# A nanobody against a Thermus YlxR domain

The target is a YlxR domain-containing protein from Thermus. The site spans a helix, neighbouring strands and loops, and a glycine-rich C-terminal tail. All structures and binding effects here come from computational prediction, not from experiment.

Target: MKHVPIRMCVACRRRRPKGELLRILVTEEGFVIDPSGKRPGRGAYVCPDSPECRSEKRLRRFAGAKARALAEALAAYLGGEDGQGKDLPAG

Starting nanobody: DVQLVESGGGLVQPGGSLRLSCAASGDGIVIIRAGWYRQAPGKQRELVATITAMGSTKYADSVKGRFTISRDNAKNTVYLQMNSLRPEDTAVYYCNARVINPSLRKASYWGQGTLVTVSS

Predicted complex (target, then binder):
């Protein structure tokens, strides 16, 4: 029998299989988005498929003063700022 | 500080294959989007392929079906598999990546380039 690790999203507090969540590495300097899930250190988890779980309001209990910066980084990584190359040079 | 290091270029006969790598150095770096570009002598740099954080890809028409962009998040590396190479693919290949740095800010970087020569 294989078991599936369960983790809690720090924003909405729902429990989900670990593989369905995006890992955030917690460091002394702040937070690192860890899509591999393999970086050493203490991890926290957020739902990648729910925009409310990357809002500043929902992240404030977890991230405190860094909640806005974390929300903006998660939105850039997961979200609709993809602009079809607006973030990359034309040539 | 972040550096992108391309590797994998070289001399190859037409019809051959090469795999380019673009490795991002630096602790706490995550790649949002990346692209491969190329510049042939006397020509402007052109976009070859792009890949997003979620794995969506786009290709220049001239390389569709022959080139494949991919990424490995564990290694912070982006790849370009180049098959069925032609003399007109001869160029210096560059990667560009938009990253989130340890301060949770976005930044963009270019690699140094790696030369691909396809000689008939």
């Amino acid at each position: 029998m294989k078991h599936v690790p369960i983790r809690m999203c720090v924003a909405c507090r729902r429990r989900r299989p670990k593989g369905e969540l995006l890992r955030i590495l917690v460091t002394e300097e702040g937070f690192v988005i860890d899509p591999s899930g393999k970086r050493p250190g203490r991890g926290a988890y957020v739902c990648p498929d729910s925009p409310e779980c990357r809002s500043e309001k929902r992240l404030r209990r977890f991230a405190g003063a860094k909640a806005r910066a974390l929300a903006e980084a998660l939105a850039a990584y997961l979200g609709g700022e993809d602009g079809q190359g607006k973030d990359l040079p034309a040539g | 500080d972040v550096q992108l290091v391309e590797s994998g270029g070289g001399l190859v006969q037409p019809g051959g294959s090469l795999r380019l790598s673009c490795a991002a150095s630096g602790d706490g770096i995550v790649i949002i989007r990346a692209g491969w570009y190329r510049q042939a002598p006397g020509k402007q740099r052109e976009l070859v392929a792009t890949i997003t954080a979620m794995g969506s890809t786009k290709y220049a028409d001239s390389v569709k079906g022959r080139f494949t962009i991919s990424r490995d998040n564990a290694k912070n590396t982006v790849y370009l598999q180049m098959n069925s190479l032609r003399p007109e693919d001869t160029a210096v290949y560059y990667c560009n990546a938009r990253v989130i740095n340890p301060s949770l800010r976005k930044a963009s970087y270019w690699g140094q380039g790696t030369l691909v020569t396809v000689s008939s």

Numbering runs sequentially along each chain, without an antibody scheme. Each candidate is made from the incumbent, the best design so far, and compared with it. Its mutations carry forward only if it takes the incumbent's place.

## CDR1 and CDR3 around the strands and helix

The first candidate, G28S+S108R, ranks far lower than the start. In CDR1, G28 grazes target V32 and R39, while S108 in CDR3 just reaches target D87. Both mutations add bulk and the complex is no longer confidently placed, but their effects cannot be separated.

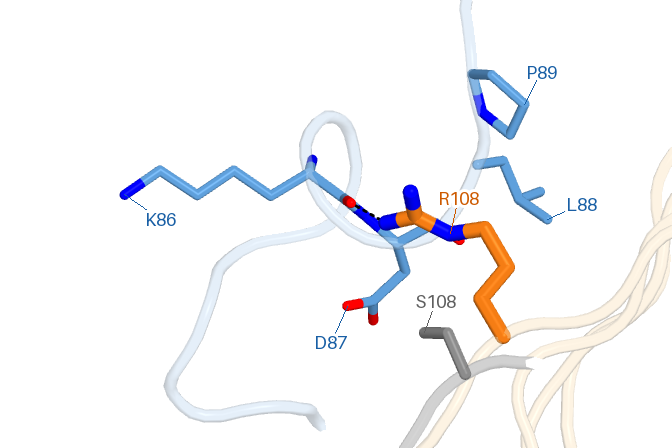
S108R beside target K86, D87, L88 and P89, with the old side chain gray, the new one orange and the target's residues blue. These views use one predicted model apiece and draw its polar contacts as dashes; the text counts only contacts that most of the models share.

K58T+L104F is predicted to be deleterious. In CDR3, L104 lies against A69, L70 and A73, a nonpolar patch on the target helix. Phenylalanine keeps these and reaches target F31. In CDR2, K58 has no stable partner, whereas T58 brushes target Q84, which binder T52 now also meets. However, binder I29 loses its backbone hydrogen bond to target R39, so the added contacts may come at the cost of seating CDR1.

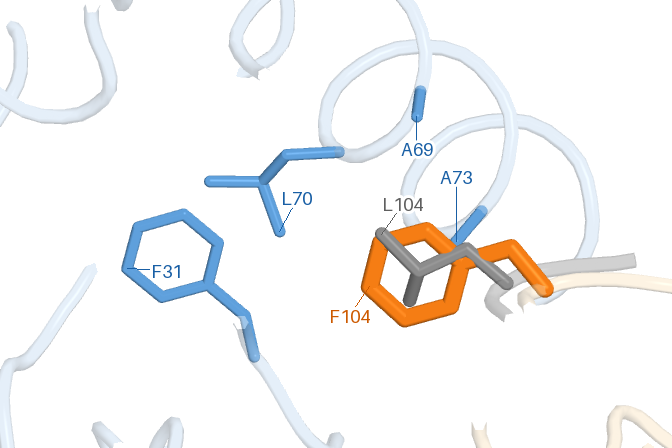
L104F with target F31, A69, L70 and A73.

I32L+T52N is far inferior by the score. Binder I32 rests on target A76, T52 in CDR2 has no consistent contact, and the mutant has no reliable placement. Altered branching may spoil the fit against the helix, although the asparagine could also be responsible.

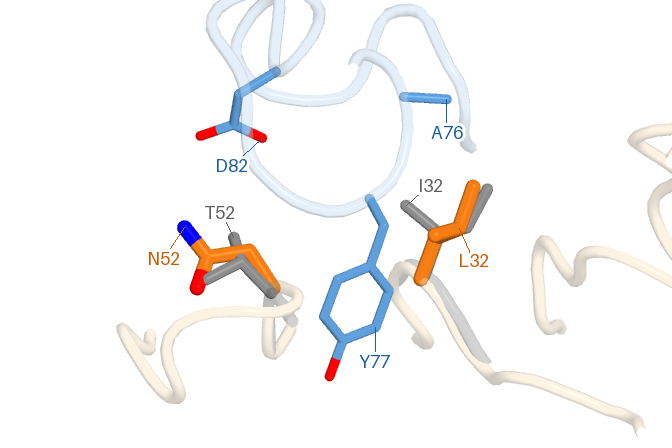
I32L+T52N laid onto the earlier design's pose, with target A76, Y77 and D82.

G28V alone is predicted to be severely damaging. The glycine's light contact with target V32 and R39 gives way to an uncertain complex. Valine branches right beside the backbone, which may restrict a conformation that CDR1 needs.

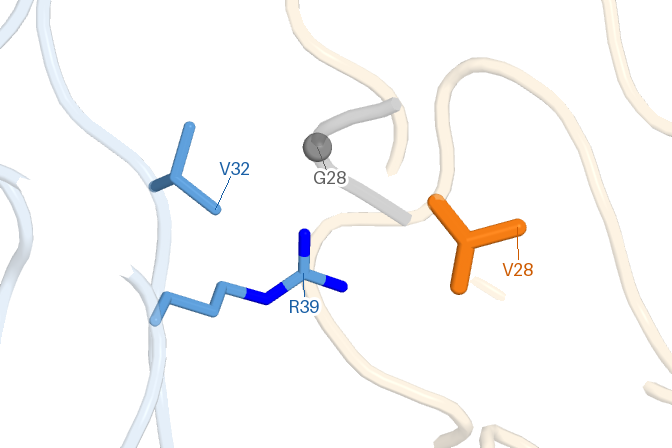
G28V laid onto the earlier design's pose, near target V32 and R39.

## The helix and the acidic tail

M54R ranks higher and becomes the incumbent. The CDR2 methionine only skims target L78, and arginine skims both L78 and P48. Such light contacts hardly explain the gain, though a positive charge may suit the nearby acidic tail.

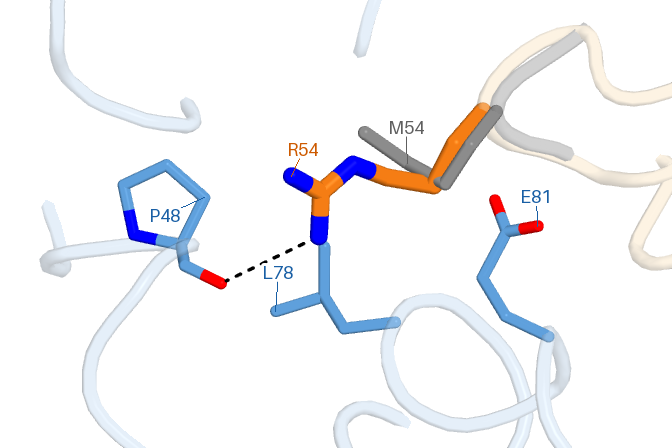
M54R near target P48, L78 and E81.

R98V is predicted to be neutral, so the incumbent stays. Either side chain at this CDR3 position lies against target D87. With valine, binder K106 forms a salt bridge to D87 and binder I32 gains contact with target Y77, suggesting that other residues can compensate for the arginine.

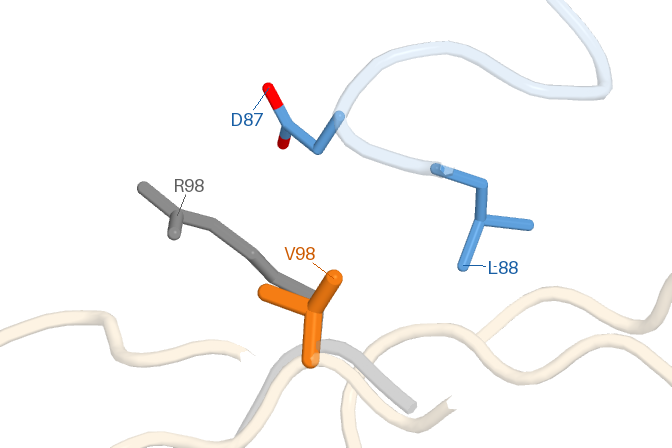
R98V beside target D87 and L88.

With R54K+I100V, the design ranks far lower. Binder R54 lightly touches target P48 and L78, and I100 in CDR3 covers target A73. Although lysine keeps the charge and valine removes just one carbon, no dependable binding mode emerges. Either the guanidinium group or the isoleucine's reach could matter.

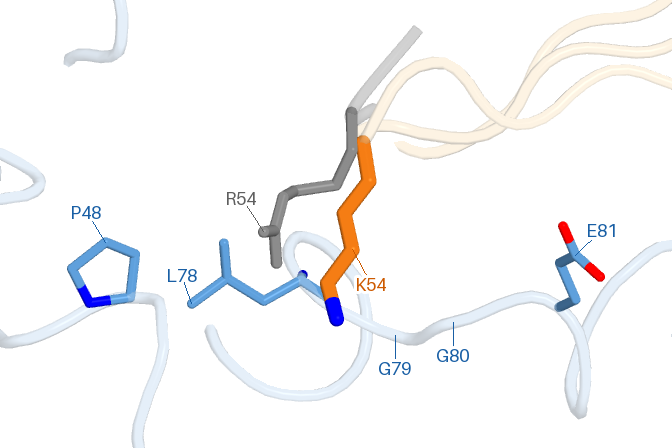
R54K with target P48 and L78 through E81.

T50Q is inferior by the score. This CDR2 position trades packing against target L88 for contact and a hydrogen bond with target D87. Binder K58 gains a salt bridge to D87 and framework Y37 picks up L88, but binder R33 loses its own bridge to D87 and binder R98 loses its packing there. The longer polar side chain seems to reshuffle the hold on the tail without improving it.

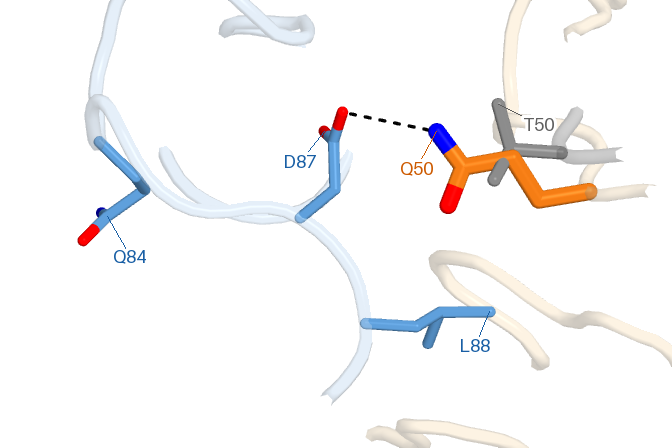
T50Q among target Q84, D87 and L88.

L104I is predicted to be strongly deleterious. Leucine fits against target A69, L70 and A73, whereas its isomer leaves the complex poorly defined. Since both are hydrophobic and equal in size, the likely issue is shape: isoleucine branches one carbon nearer the backbone.

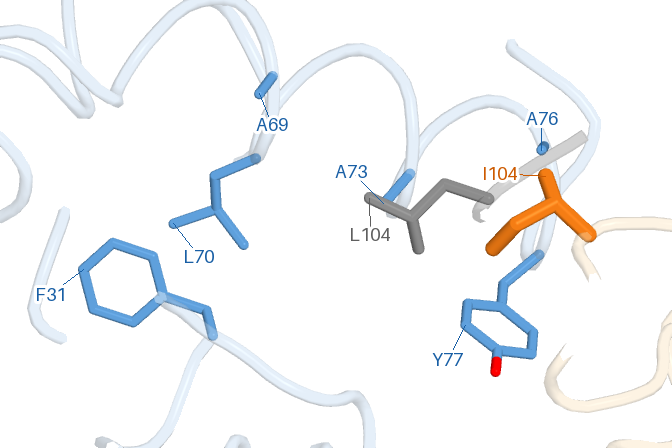
L104I with target F31 and helix residues including A69, L70 and A73.

V30M+R33V, both in CDR1, ranks far lower. Methionine keeps the valine's contacts with target I33 and Y77 but loses target P35, as does framework N73. Binder V33 still meets target L88 but cannot replace the arginine's salt bridge to target D87. Elsewhere, binder R54 settles against target L78, and binder P102 gains packing with target V32 and a backbone hydrogen bond with target F31. The losses apparently outweigh these gains.

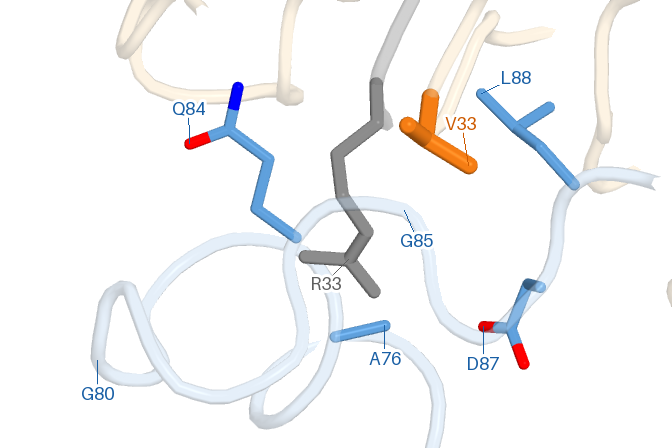
R33V with target residues including A76, D87 and L88.

## The strand edge and its adjoining loop

G28D+L104V is predicted to be highly damaging. It puts a charge near target V32 and R39 and shortens the side chain facing target A69, L70 and A73, leaving no convincing placement. Valine shares isoleucine's early branching, so the result fits L104I, but the aspartate may contribute too.

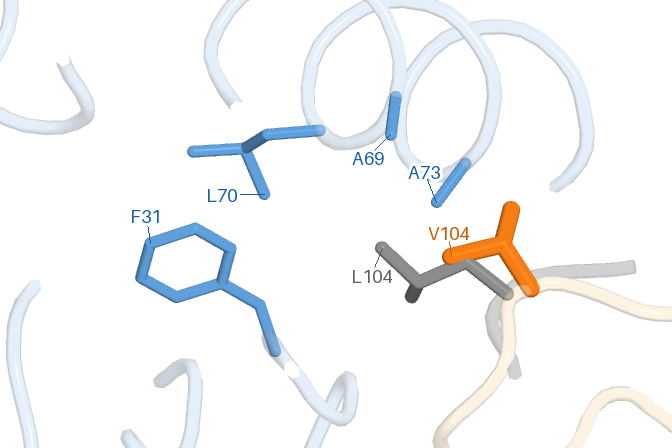
L104V facing target F31, A69, L70 and A73.

G28L+S103Q is superior by the score, and both mutations join M54R in the incumbent. Where glycine made only glancing contact, L28 lies against target E29 and V32. In CDR3, the previously unengaged position 103 now hydrogen-bonds to the backbone of target E29, which binder P102 also contacts. Position 28 can therefore accept a side chain, at least alongside Q103. Leucine may suit it better than valine because it branches farther out, but neither mutation can claim the gain alone.

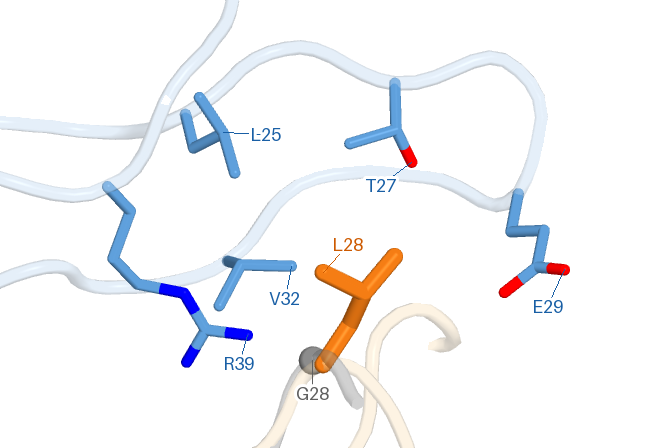
G28L with target L25, T27, E29, V32 and R39.

I29W+K106M ranks far below this incumbent. Binder I29 hydrogen-bonds through its backbone to target R39, and binder K106 grazes target A76. The mutant cannot be placed with confidence. A bulky indole might displace the CDR1 backbone, though removing the lysine's charge may also matter.

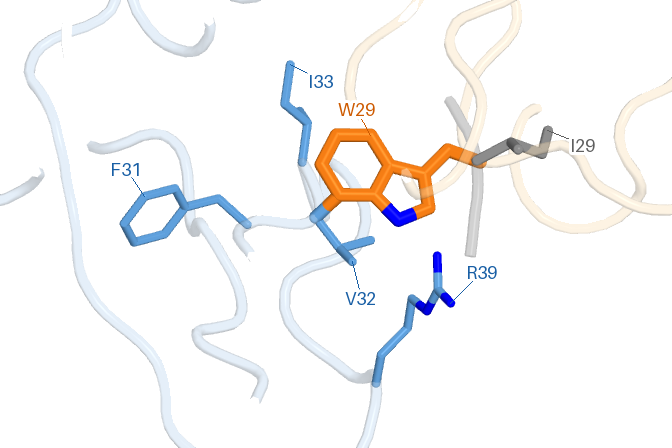
I29W beside target F31, V32, I33 and R39.

For V30I+L104M, the predicted effect is strongly deleterious. Binder V30 nestles among target I33, P35 and Y77, while binder L104 now touches target F31 as well as A69, L70 and A73. Both replacements are nonpolar, yet the complex becomes uncertain, suggesting that at least one patch selects for shape.

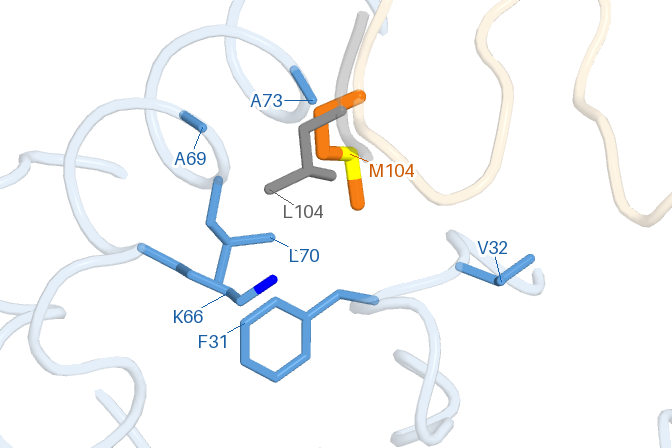
L104M with target residues including F31, A69, L70 and A73.

## CDR2, CDR3 and the rim of the site

A53G+K58N is predicted to be advantageous, and both CDR2 mutations are kept. Alanine's packing against target Y77 is replaced by a hydrogen bond from the glycine backbone to the same residue. N58, like the lysine, only brushes target Q84, and framework N73 gains contact with target S36. Removing the methyl may let the backbone approach the tyrosine, although that change is not tested alone.

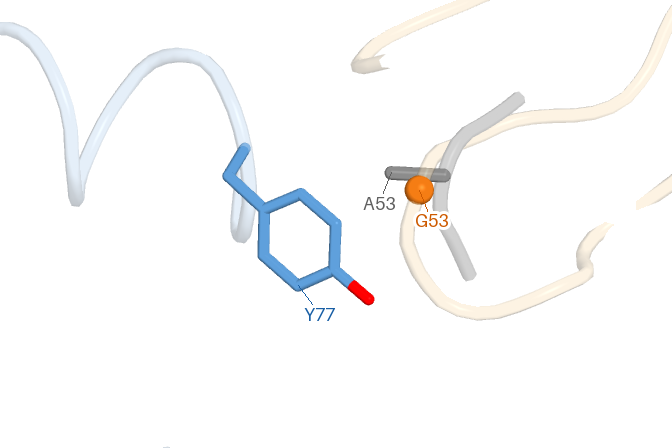
A53G next to target Y77.

Q103Y is far inferior by the score. The glutamine hydrogen-bonds to the backbone of target E29, and with tyrosine there is no trustworthy arrangement of the complex. A rigid ring probably cannot reproduce the geometry of the flexible amide.

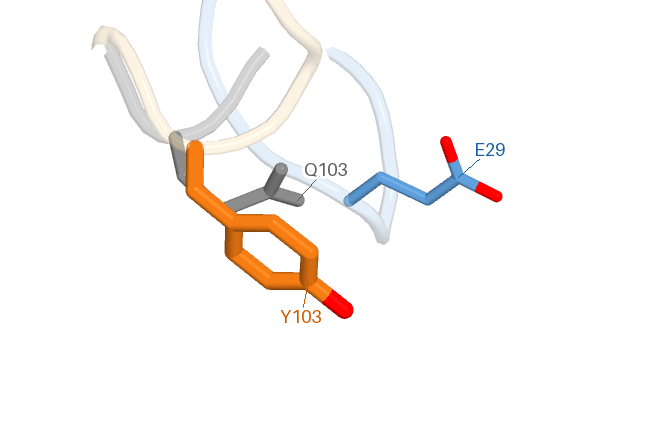
Q103Y laid onto the earlier design's pose, beside target E29.

I32V+S56G+S108N ranks higher, and all three enter the incumbent. Binder position 32 shifts its packing from target Y77 to A76. G56 comes just within reach of target E81 and G83, where serine had no steady partner, and N108 turns a glancing contact with target D87 into a hydrogen bond to its backbone. Binder T50 and T52 gain hydrogen bonds to the backbones of target G83 and G80, respectively, and binder R33 meets target K86. Together, the mutations seem to seat the tail more closely.

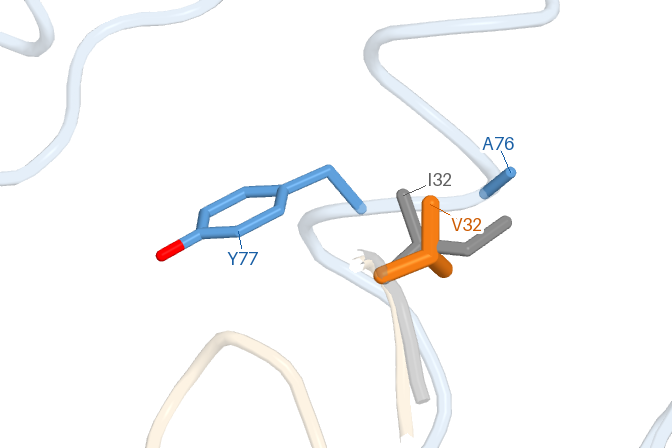
I32V beside target A76 and Y77.

## The whole interface

The best design is G28L+I32V+A53G+M54R+S56G+K58N+S103Q+S108N. It ranks far higher than the start, and its interface is confidently predicted.

Final nanobody: DVQLVESGGGLVQPGGSLRLSCAASGDLIVIVRAGWYRQAPGKQRELVATITGRGGTNYADSVKGRFTISRDNAKNTVYLQMNSLRPEDTAVYYCNARVINPQLRKANYWGQGTLVTVSS

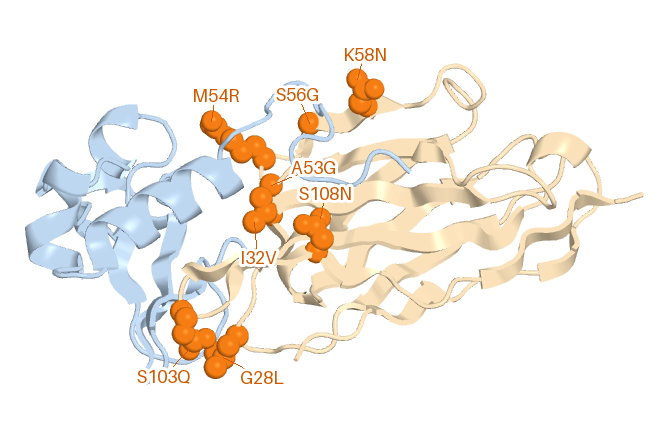
The final complex, with the target pale blue, the binder pale orange and side chains that differ from the start as orange spheres.

On the helix and strands, the predictions favor closely fitted aliphatic side chains. Binder L104 covers target F31, A69 and L70, and binder V30 sits among target I33, P35 and Y77. Binder L28, V32 and I100 meet target V32, A76 and A73, respectively.

Around these, they favor hydrogen bonds involving backbone. The main chains of binder D27 and I29 engage target R39, that of binder G53 engages target Y77, and that of binder P102 pairs with target F31. The amides of binder Q103 and N108 reach the backbones of target E29 and D87.

Along the tail, the preferred binder offers small polar residues, positive charge and aromatic surface. Its T50 and T52 hydrogen-bond to the tail's backbone, R54 forms a salt bridge with target E81, and R33 hydrogen-bonds to the backbones of target A76 and K86. Framework Y37 and W110 hold target P89. The charge of binder R98 appears dispensable where tested.

The predictions argue against valine at binder position 28, glutamine at 50, tyrosine at 103 and isoleucine at 104. Replacing binder I29, V30, R33, T52 or I100, or putting lysine at 54, also looks risky, although that evidence comes only from paired mutations.